The target is a VapC family toxin from a type II toxin-antitoxin system of Cyclobacterium, and the binder is an antibody Fv.

Target: MKYLIDTHILLWYMVGDNRITQDTQTKIENIDNTVFLSNASLWEIAIKLNIGKLKLKGSLTDLEEYLNQKGFIILEFNFEDLETLQTLPFHHQDPFDRMIVSQAKSKSLEIITNDIQVLKYFG

Starting design: VH: EVQLLESGGGLVQPGGSLRLSCAASGFTISEQDMGWVRQAPGKGLEWVSSIEGRGGDTYYADSVKGRFTISRDNSKNTLYLQMNSLRAEDTAVYYCAKEMMTVGEDDSDYWGQGTLVTVSS VL: DIQMTQSPSSLSASVGDRVTITCRASQYIRSYLNWYQQKPGKAPKLLIYSAKRLESGVPSRFSGSGSGTDFTLTISSLQPEDFATYYCQQDYSDTYTFGQGTKVEIK

Here is the predicted structure of the unmutated complex.
């Protein structure tokens, strides 16, 4: 199975937050699954660190190493994703979430999220 | 608002035991990394022990390993430090702290005001 | 345990001075280094985490630098409220050791 996790799922997974369900943890940790993380999530993290909304121990280089060790695959957006984005309904305004949704749709990835607003894009 | 209130300090003889308590409010203690830091009179800070929020793994400074035990009671939202086989060098103000997580939104550390432990014959 | 060595142990300075405090780790700790300020009779206050990142509400005259084993806290223009003792602390390992402290006093 191919999954795309949102930013909060990553952050909660990193600290073992109870908001990660057992089902989600199994999906992330099963070696037969491919788990993607969008570069939009990395951009969101950098912005939140810069404005003080997020704290992260260590550097962004340390985060990159963690992602590689855990086997997350960084998903870069392309023009196909942008074509999907420009036709995407406005269920909410978060630009990072809307890019993540667009990548999931254009690449046929199952999104992992707890955000009700994000789930609206999938019906 | 986050608050930490230590109690249980006092005078104790060498070889004795004492249990410190830290009552937490404004957050759920089982979700956060917590610890104890001590400061001998006129001396610097010394980390003593930590407990992880998730999983509950515990860690100790070499100076207290085998003598001190960190624990918590999630139903009382309270952190404990059980101190056994106390020595004169354990004399210090003991601070309870909520530690910063590896990653978190609006996260920070918080410290109590400390409780004095005096080990003296 | 990872040993943290601060230098100097104490210093005297005047208001407006630039103050530099160093901290050396006994082994590689990447950027997992925090700086604390402590005034007499008070609990420590976090100033800087992850070597360089300023805690919320901390004045911009404070800055941190370094990585690996050698780290520096700088106060660009010392203010009356900055006379205190400063501690580095590593949080790279599971044992969160502190440096011995640096006391900043009025000249």
């Amino acid at each position: 199975m191919k999954y795309l996790i949102d930013t909060h799922i990553l952050l909660w997974y990193m600290v073992g937050d109870n908001r990660i369900t057992q089902d989600t943890q199994t999906k992330i940790e099963n070696i037969d699954n491919t788990v993607f993380l969008s570069n939009a999530s990395l951009w969101e993290i950098a912005i939140k660190l810069n404005i003080g909304k997020l704290k992260l121990k260590g550097s962004l280089t340390d985060l990159e190493e963690y992602l590689n060790q855990k086997g997350f695959i960084i998903l870069e957006f392309n023009f196909e994703d942008l074509e999907t984005l420009q036709t995407l309904p406005f269920h909410h305004q978060d630009p990072f979430d809307r890019m993540i949704v667009s990548q999931a749709k254009s690449k046929s990835l199952e999104i992992i999220t707890n955000d009700i607003q994000v789930l609206k894009y999938f019906g | 608002e986050v608050q930490l209130l230590e109690s249980g300090g006092g005078l104790v003889q060498p070889g004795g035991s004492l249990r410190l308590s830290c009552a937490a409010s404004g957050f759920t203690i089982s979700e956060q990394d917590m610890g104890w830091v001590r400061q001998a009179p006129g001396k610097g800070l010394e980390w003593v022990s930590s407990i992880e929020g998730r999983g509950g793994d515990t860690y100790y400074a070499d100076s207290v390993k085998g003598r001190f035990t960190i624990s918590r009671d999630n139903s009382k939202n309270t952190l404990y430090l059980q101190m056994n086989s106390l020595r004169a060098e354990d004399t210090a103000v003991y601070y309870c702290a909520k530690e910063m997580m590896t990653v978190g939104e609006d996260d920070s550390d918080y410290w109590g005001q400390g409780t004095l432990v005096t080990v003296s014959s | 345990d990872i040993q943290m060595t601060q230098s100097p142990s104490s210093l005297s300075a005047s208001v407006g001075d630039r103050v530099t405090i160093t901290c050396r780790a006994s082994q590689y700790i990447r950027s997992y280094l925090n700086w604390y300020q402590q005034k007499p009779g008070k609990a420590p206050k976090l100033l800087i985490y992850s070597a360089k990142r300023l805690e919320s509400g901390v004045p911009s005259r404070f800055s941190g630098s370094g990585s690996g084993t050698d780290f520096t806290l700088t106060i660009s223009s010392l203010q009356p409220e900055d006379f205190a003792t400063y501690y580095c602390q590593q949080d790279y390992s599971d044992t969160y050791t502190f440096g011995q402290g640096t006391k900043v006093e009025i000249k």

The site centres on a strand and loop running from target K53 to S59, with nearby helices supplying L11, M14, V15, D62, E65 and Y66. Binder residues are marked VH or VL, and numbering is sequential along each chain. All structures and binding outcomes here are computed, not measured.

## Round 1: Two methionines

Problem: If built, would VH M100L with VH M101L outbind the starting design?

Solution: Probably not; it is predicted to fall far short, with no reliable pose. VH M100 originally rests against target K55 and K57, while VH M101 only grazes K57. Branched leucine may fit less easily than flexible methionine, though either substitution could be responsible.

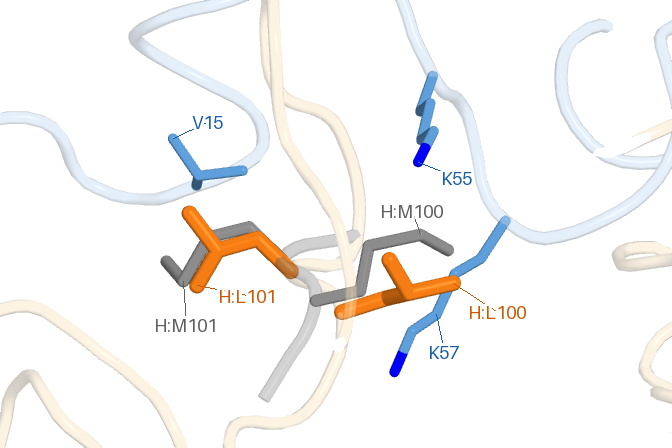
VH M100L and M101L near target V15, K55 and K57, with old side chains gray, new ones orange and target residues blue. Each close-up shows one of several predicted models, with close polar atoms joined by dashes; only those that persist from model to model count as bonds in the text.

## Round 2: Serine and proline

Problem: Are VH R54S and VH T102P beneficial together?

Solution: Yes, predicted binding improves, and this becomes the current lead. VH S54 keeps arginine's contact with target G16 but loses N18. VH P102 retains the backbone hydrogen bond to target K57 and, along with VH M101, now packs against V15. That added nonpolar contact may explain the gain.

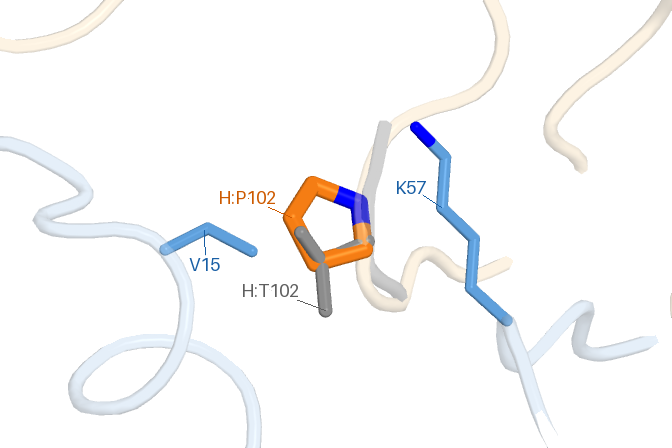
VH T102P near target V15 and K57.

## Round 3: The hydrophobic patch

Problem: What are VH V103L and VL S31P likely to do to binding?

Solution: Likely diminish it greatly, leaving no dependable pose. VH V103 nestles among target L11, M14, L54 and L56, where leucine may be too large. VL S31 only brushes target S59, but proline could distort its loop.

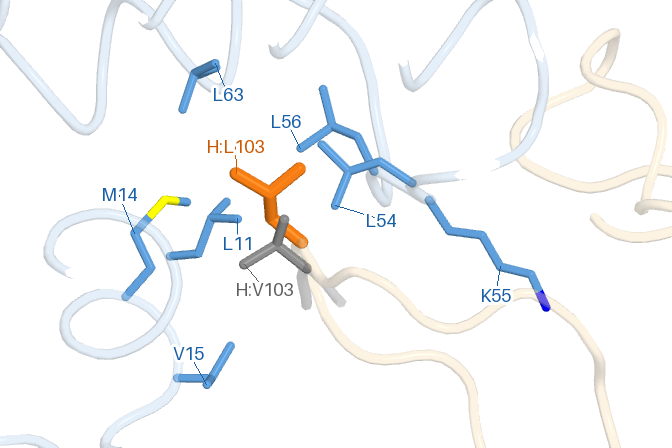
VH V103L among target L11, M14, L54 and L56.

## Round 4: Two phenylalanines

Problem: How do VH G104F and VL Y32F change affinity?

Solution: They probably lower it sharply, and the pose becomes uncertain. VH G104 pairs backbone to backbone with target K55, where a ring may crowd the interface. VL Y32 lies against target K57, G58 and D62, and phenylalanine removes its polar hydroxyl.

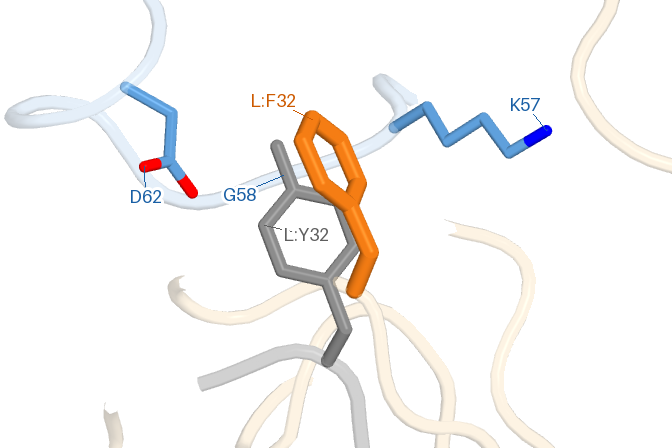
VL Y32F beside target K57, G58 and D62.

## Round 5: Along the strand

Problem: Is the variant with VH G104R and VH S108G a stronger binder?

Solution: No, it is predicted to be weaker. VH R104 keeps the backbone bond but puts a positive charge beside target K55, suggesting repulsion. VH G108 loses serine's faint touch on K55. Although VL gains hydrogen bonds to both lysines, VH M100 loses its K55 packing and K57 bond, and VH E105 its bond to target H8.

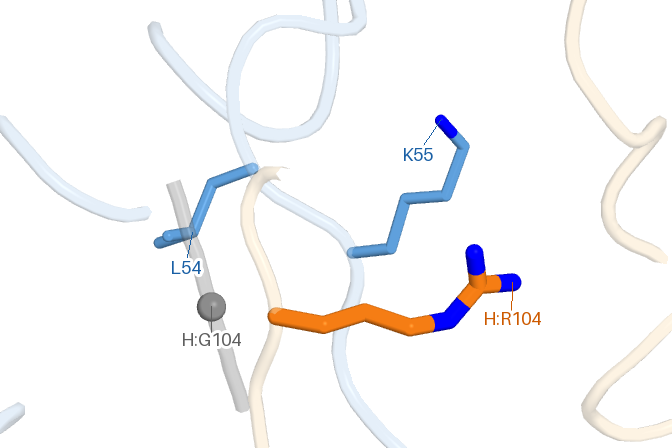
VH G104R beside target L54 and K55.

## Round 6: CDR-L1 and CDR-L2

Problem: Would VL R30H with VL S50R beat the current lead?

Solution: Probably not; it ranks far lower and has no convincing pose. VL R30 forms salt bridges with target D62 and E65, which shorter, mostly neutral histidine would struggle to keep. VL S50 bonds to the backbone of target L56 and G58, a space arginine may overfill.

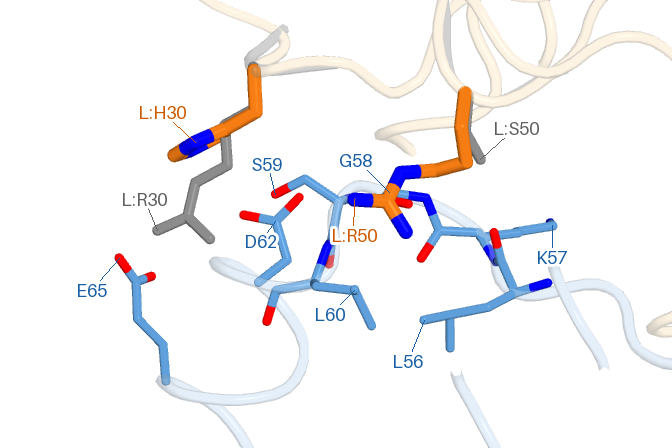
VL S50R and R30H, overlaid on the earlier pose, near target L56, G58, D62 and E65.

## Round 7: Two charged positions

Problem: Do VL R30D and VL E55I help engage the target?

Solution: No, they are predicted to be highly detrimental, with no settled pose. Aspartate at VL 30 would face the acidic target D62 and E65, and isoleucine cannot replace VL E55's salt bridge to target K55. Both plausibly spoil charge pairing.

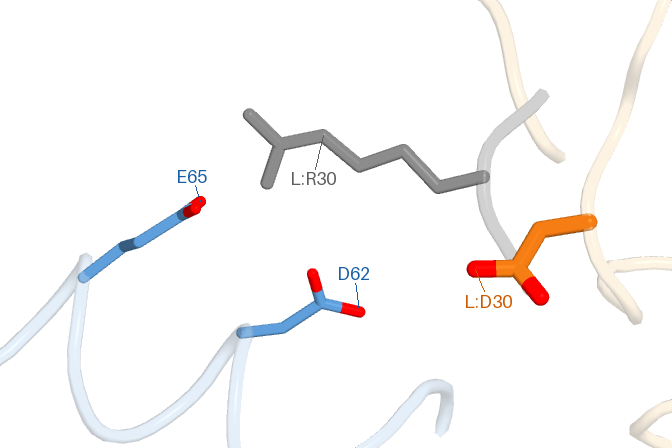
VL R30D near target D62 and E65.

## Round 8: Valine and threonine

Problem: What should we expect from VH E105V with VL R53T?

Solution: Likely much poorer binding. VH E105 hydrogen bonds to target H8, pairs with K48 and leans on L54; valine merely skims K53 and L54. VL T53 loses arginine's bonds to the target L56 and G58 backbone, and VH D106 loses its backbone bond to target K53. The shorter side chains seem unable to reach these polar partners.

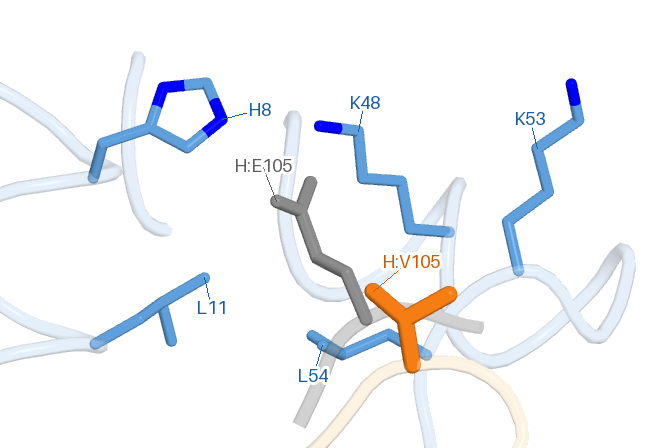
VH E105V near target H8, K48, K53 and L54.

## Round 9: Two glutamines

Problem: What happens to affinity with VH M101Q and VL D91Q?

Solution: It probably drops steeply. Polar VH Q101 gives up methionine's packing on target V15 and hardly meets K57. VL Q91 trades aspartate's salt bridge to target K57 for a hydrogen bond, presumably a weaker hold.

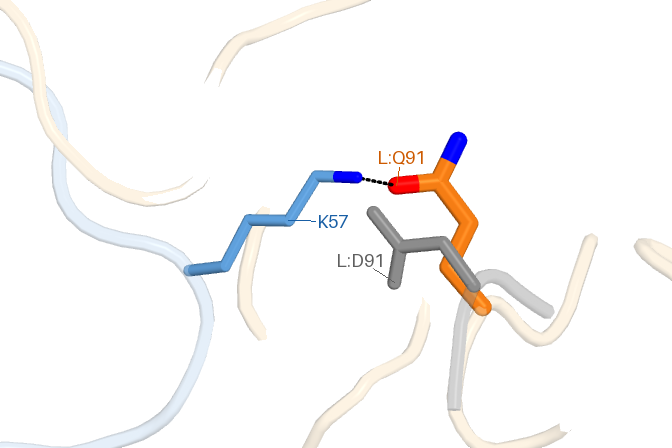
VL D91Q beside target K57.

## Round 10: Two tyrosines

Problem: Do VL R53Y and VL D91Y make a stronger binder?

Solution: No, the prediction is far weaker, without a trustworthy pose. Tyrosine is unlikely to reproduce VL R53's bonds to the target L56 and G58 backbone, and it lacks the charge that pairs VL D91 with target K57.

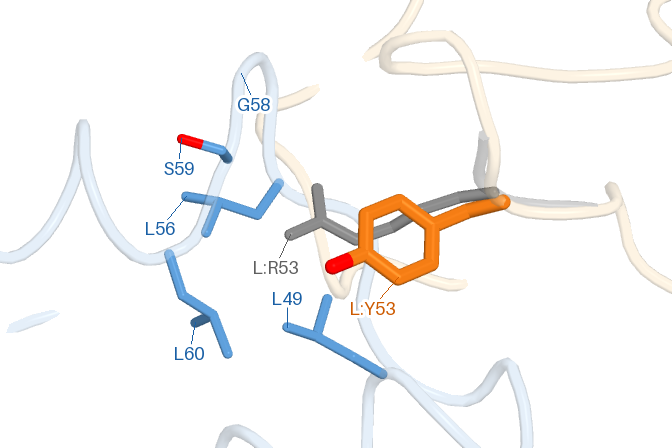
VL R53Y, overlaid on the earlier pose, near target L56, G58 and S59.

## Round 11: Around target K55

Problem: Would VH S108A with VL Y49R outperform the current lead?

Solution: Probably not; it falls well behind, and its placement is unclear. VH S108 has only marginal contact with target K55, whereas the framework residue VL Y49 packs against it. Replacing that ring with a like charge seems the likelier cause.

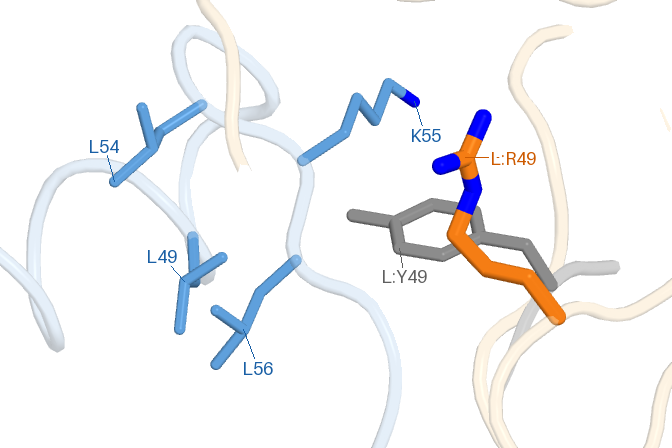
VL Y49R near target L54, K55 and L56.

## Round 12: Arginine and tryptophan

Problem: Is VH G104R with VL Y49W beneficial?

Solution: No, it is predicted to be very detrimental, yielding no reliable pose. Both original residues contact target K55. VH G104R keeps a pose in round 5, so the larger VL ring, or the two bulky groups together, may crowd this lysine.

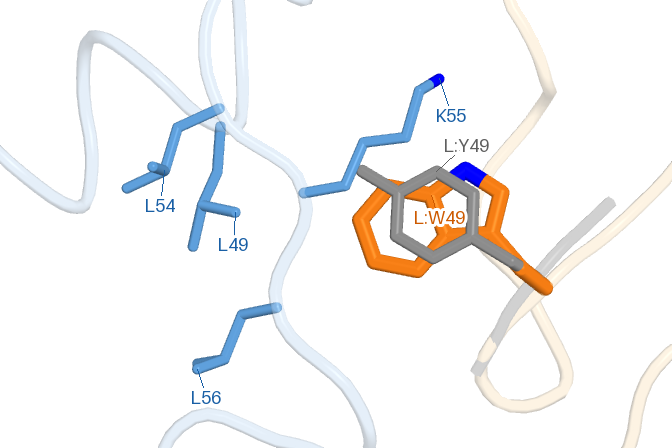
VL Y49W near target L54, K55 and L56.

## Round 13: Within CDR-H3

Problem: What are VH M100L and VH P102W likely to do?

Solution: Likely enhance binding, making this the current lead. VH W102 exchanges proline's contact with target V15 for packing on M14, K57 and Y66, and keeps the backbone bond to K57. VH L100 stops packing on K57 but retains its other contacts, and VL Y32 gains a hydrogen bond to target D62.

The broad indole ring plausibly helps, though its effect is not isolated. Leucine's acceptance here also casts suspicion on VH M101L in round 1.

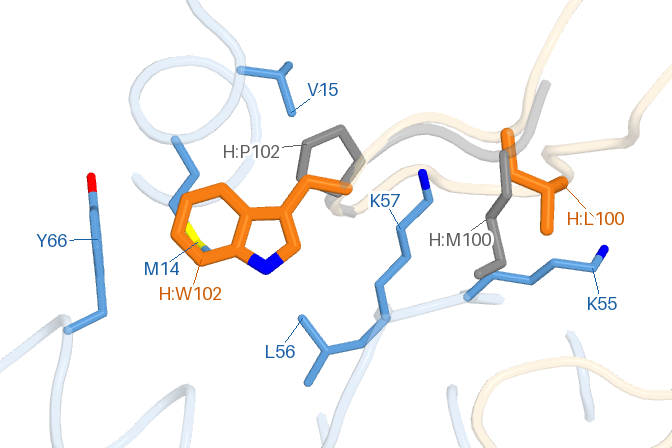
VH P102W and M100L near target M14, K55, K57 and Y66.

## Round 14: Alanine and threonine

Problem: How do VH M101A and VL D91T affect affinity?

Solution: They probably lower it. VH A101 barely reaches target V15, where methionine packs, and VL T91 loses the salt bridge to target K57. A new salt bridge between VH D106 and target K53 apparently does not compensate.

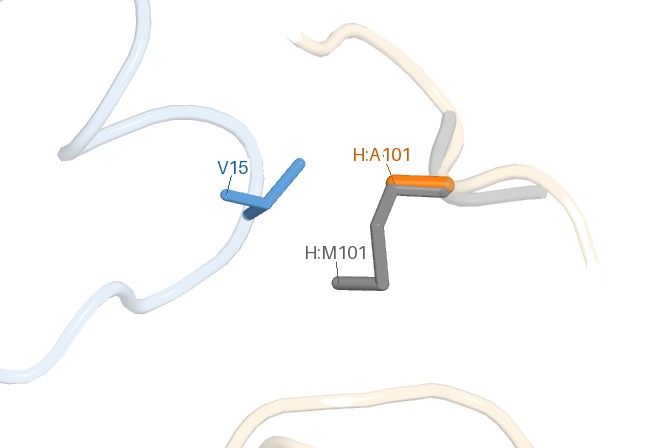
VH M101A near target V15.

## What this target wants

The best design comes from round 13 and carries VH R54S, M100L and T102W. It has a confidently modelled interface and is predicted to bind far better than the start.

Final design: VH: EVQLLESGGGLVQPGGSLRLSCAASGFTISEQDMGWVRQAPGKGLEWVSSIEGSGGDTYYADSVKGRFTISRDNSKNTLYLQMNSLRAEDTAVYYCAKELMWVGEDDSDYWGQGTLVTVSS VL: DIQMTQSPSSLSASVGDRVTITCRASQYIRSYLNWYQQKPGKAPKLLIYSAKRLESGVPSRFSGSGSGTDFTLTISSLQPEDFATYYCQQDYSDTYTFGQGTKVEIK

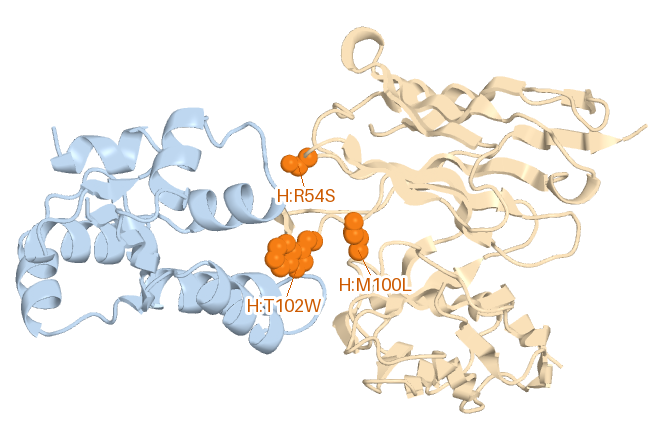
The final complex, with the target pale blue, the binder pale orange and side chains changed from the start as orange spheres.

The predictions favor a CDR-H3 whose backbone bonds to target K53, K55 and K57, with glycine at VH 104. Its nonpolar side chains cover the neighboring helices: VH M101 on V15, a large aromatic at VH 102 on M14 and Y66, and compact VH V103 by L11.

They also favor matched charges: VH E105, VL E55 and VL D91 opposite target K48, K55 and K57 respectively, and VL R30 opposite D62 and E65. VL S50 and R53 bond to the target backbone, while VL Y32 and Y49 pack against the lysines.

Substitutions come in pairs throughout, so individual roles remain inferences. Still, the predictions argue against removing salt bridges, shortening side chains that reach polar partners, and adding bulk or positive charge around target K55.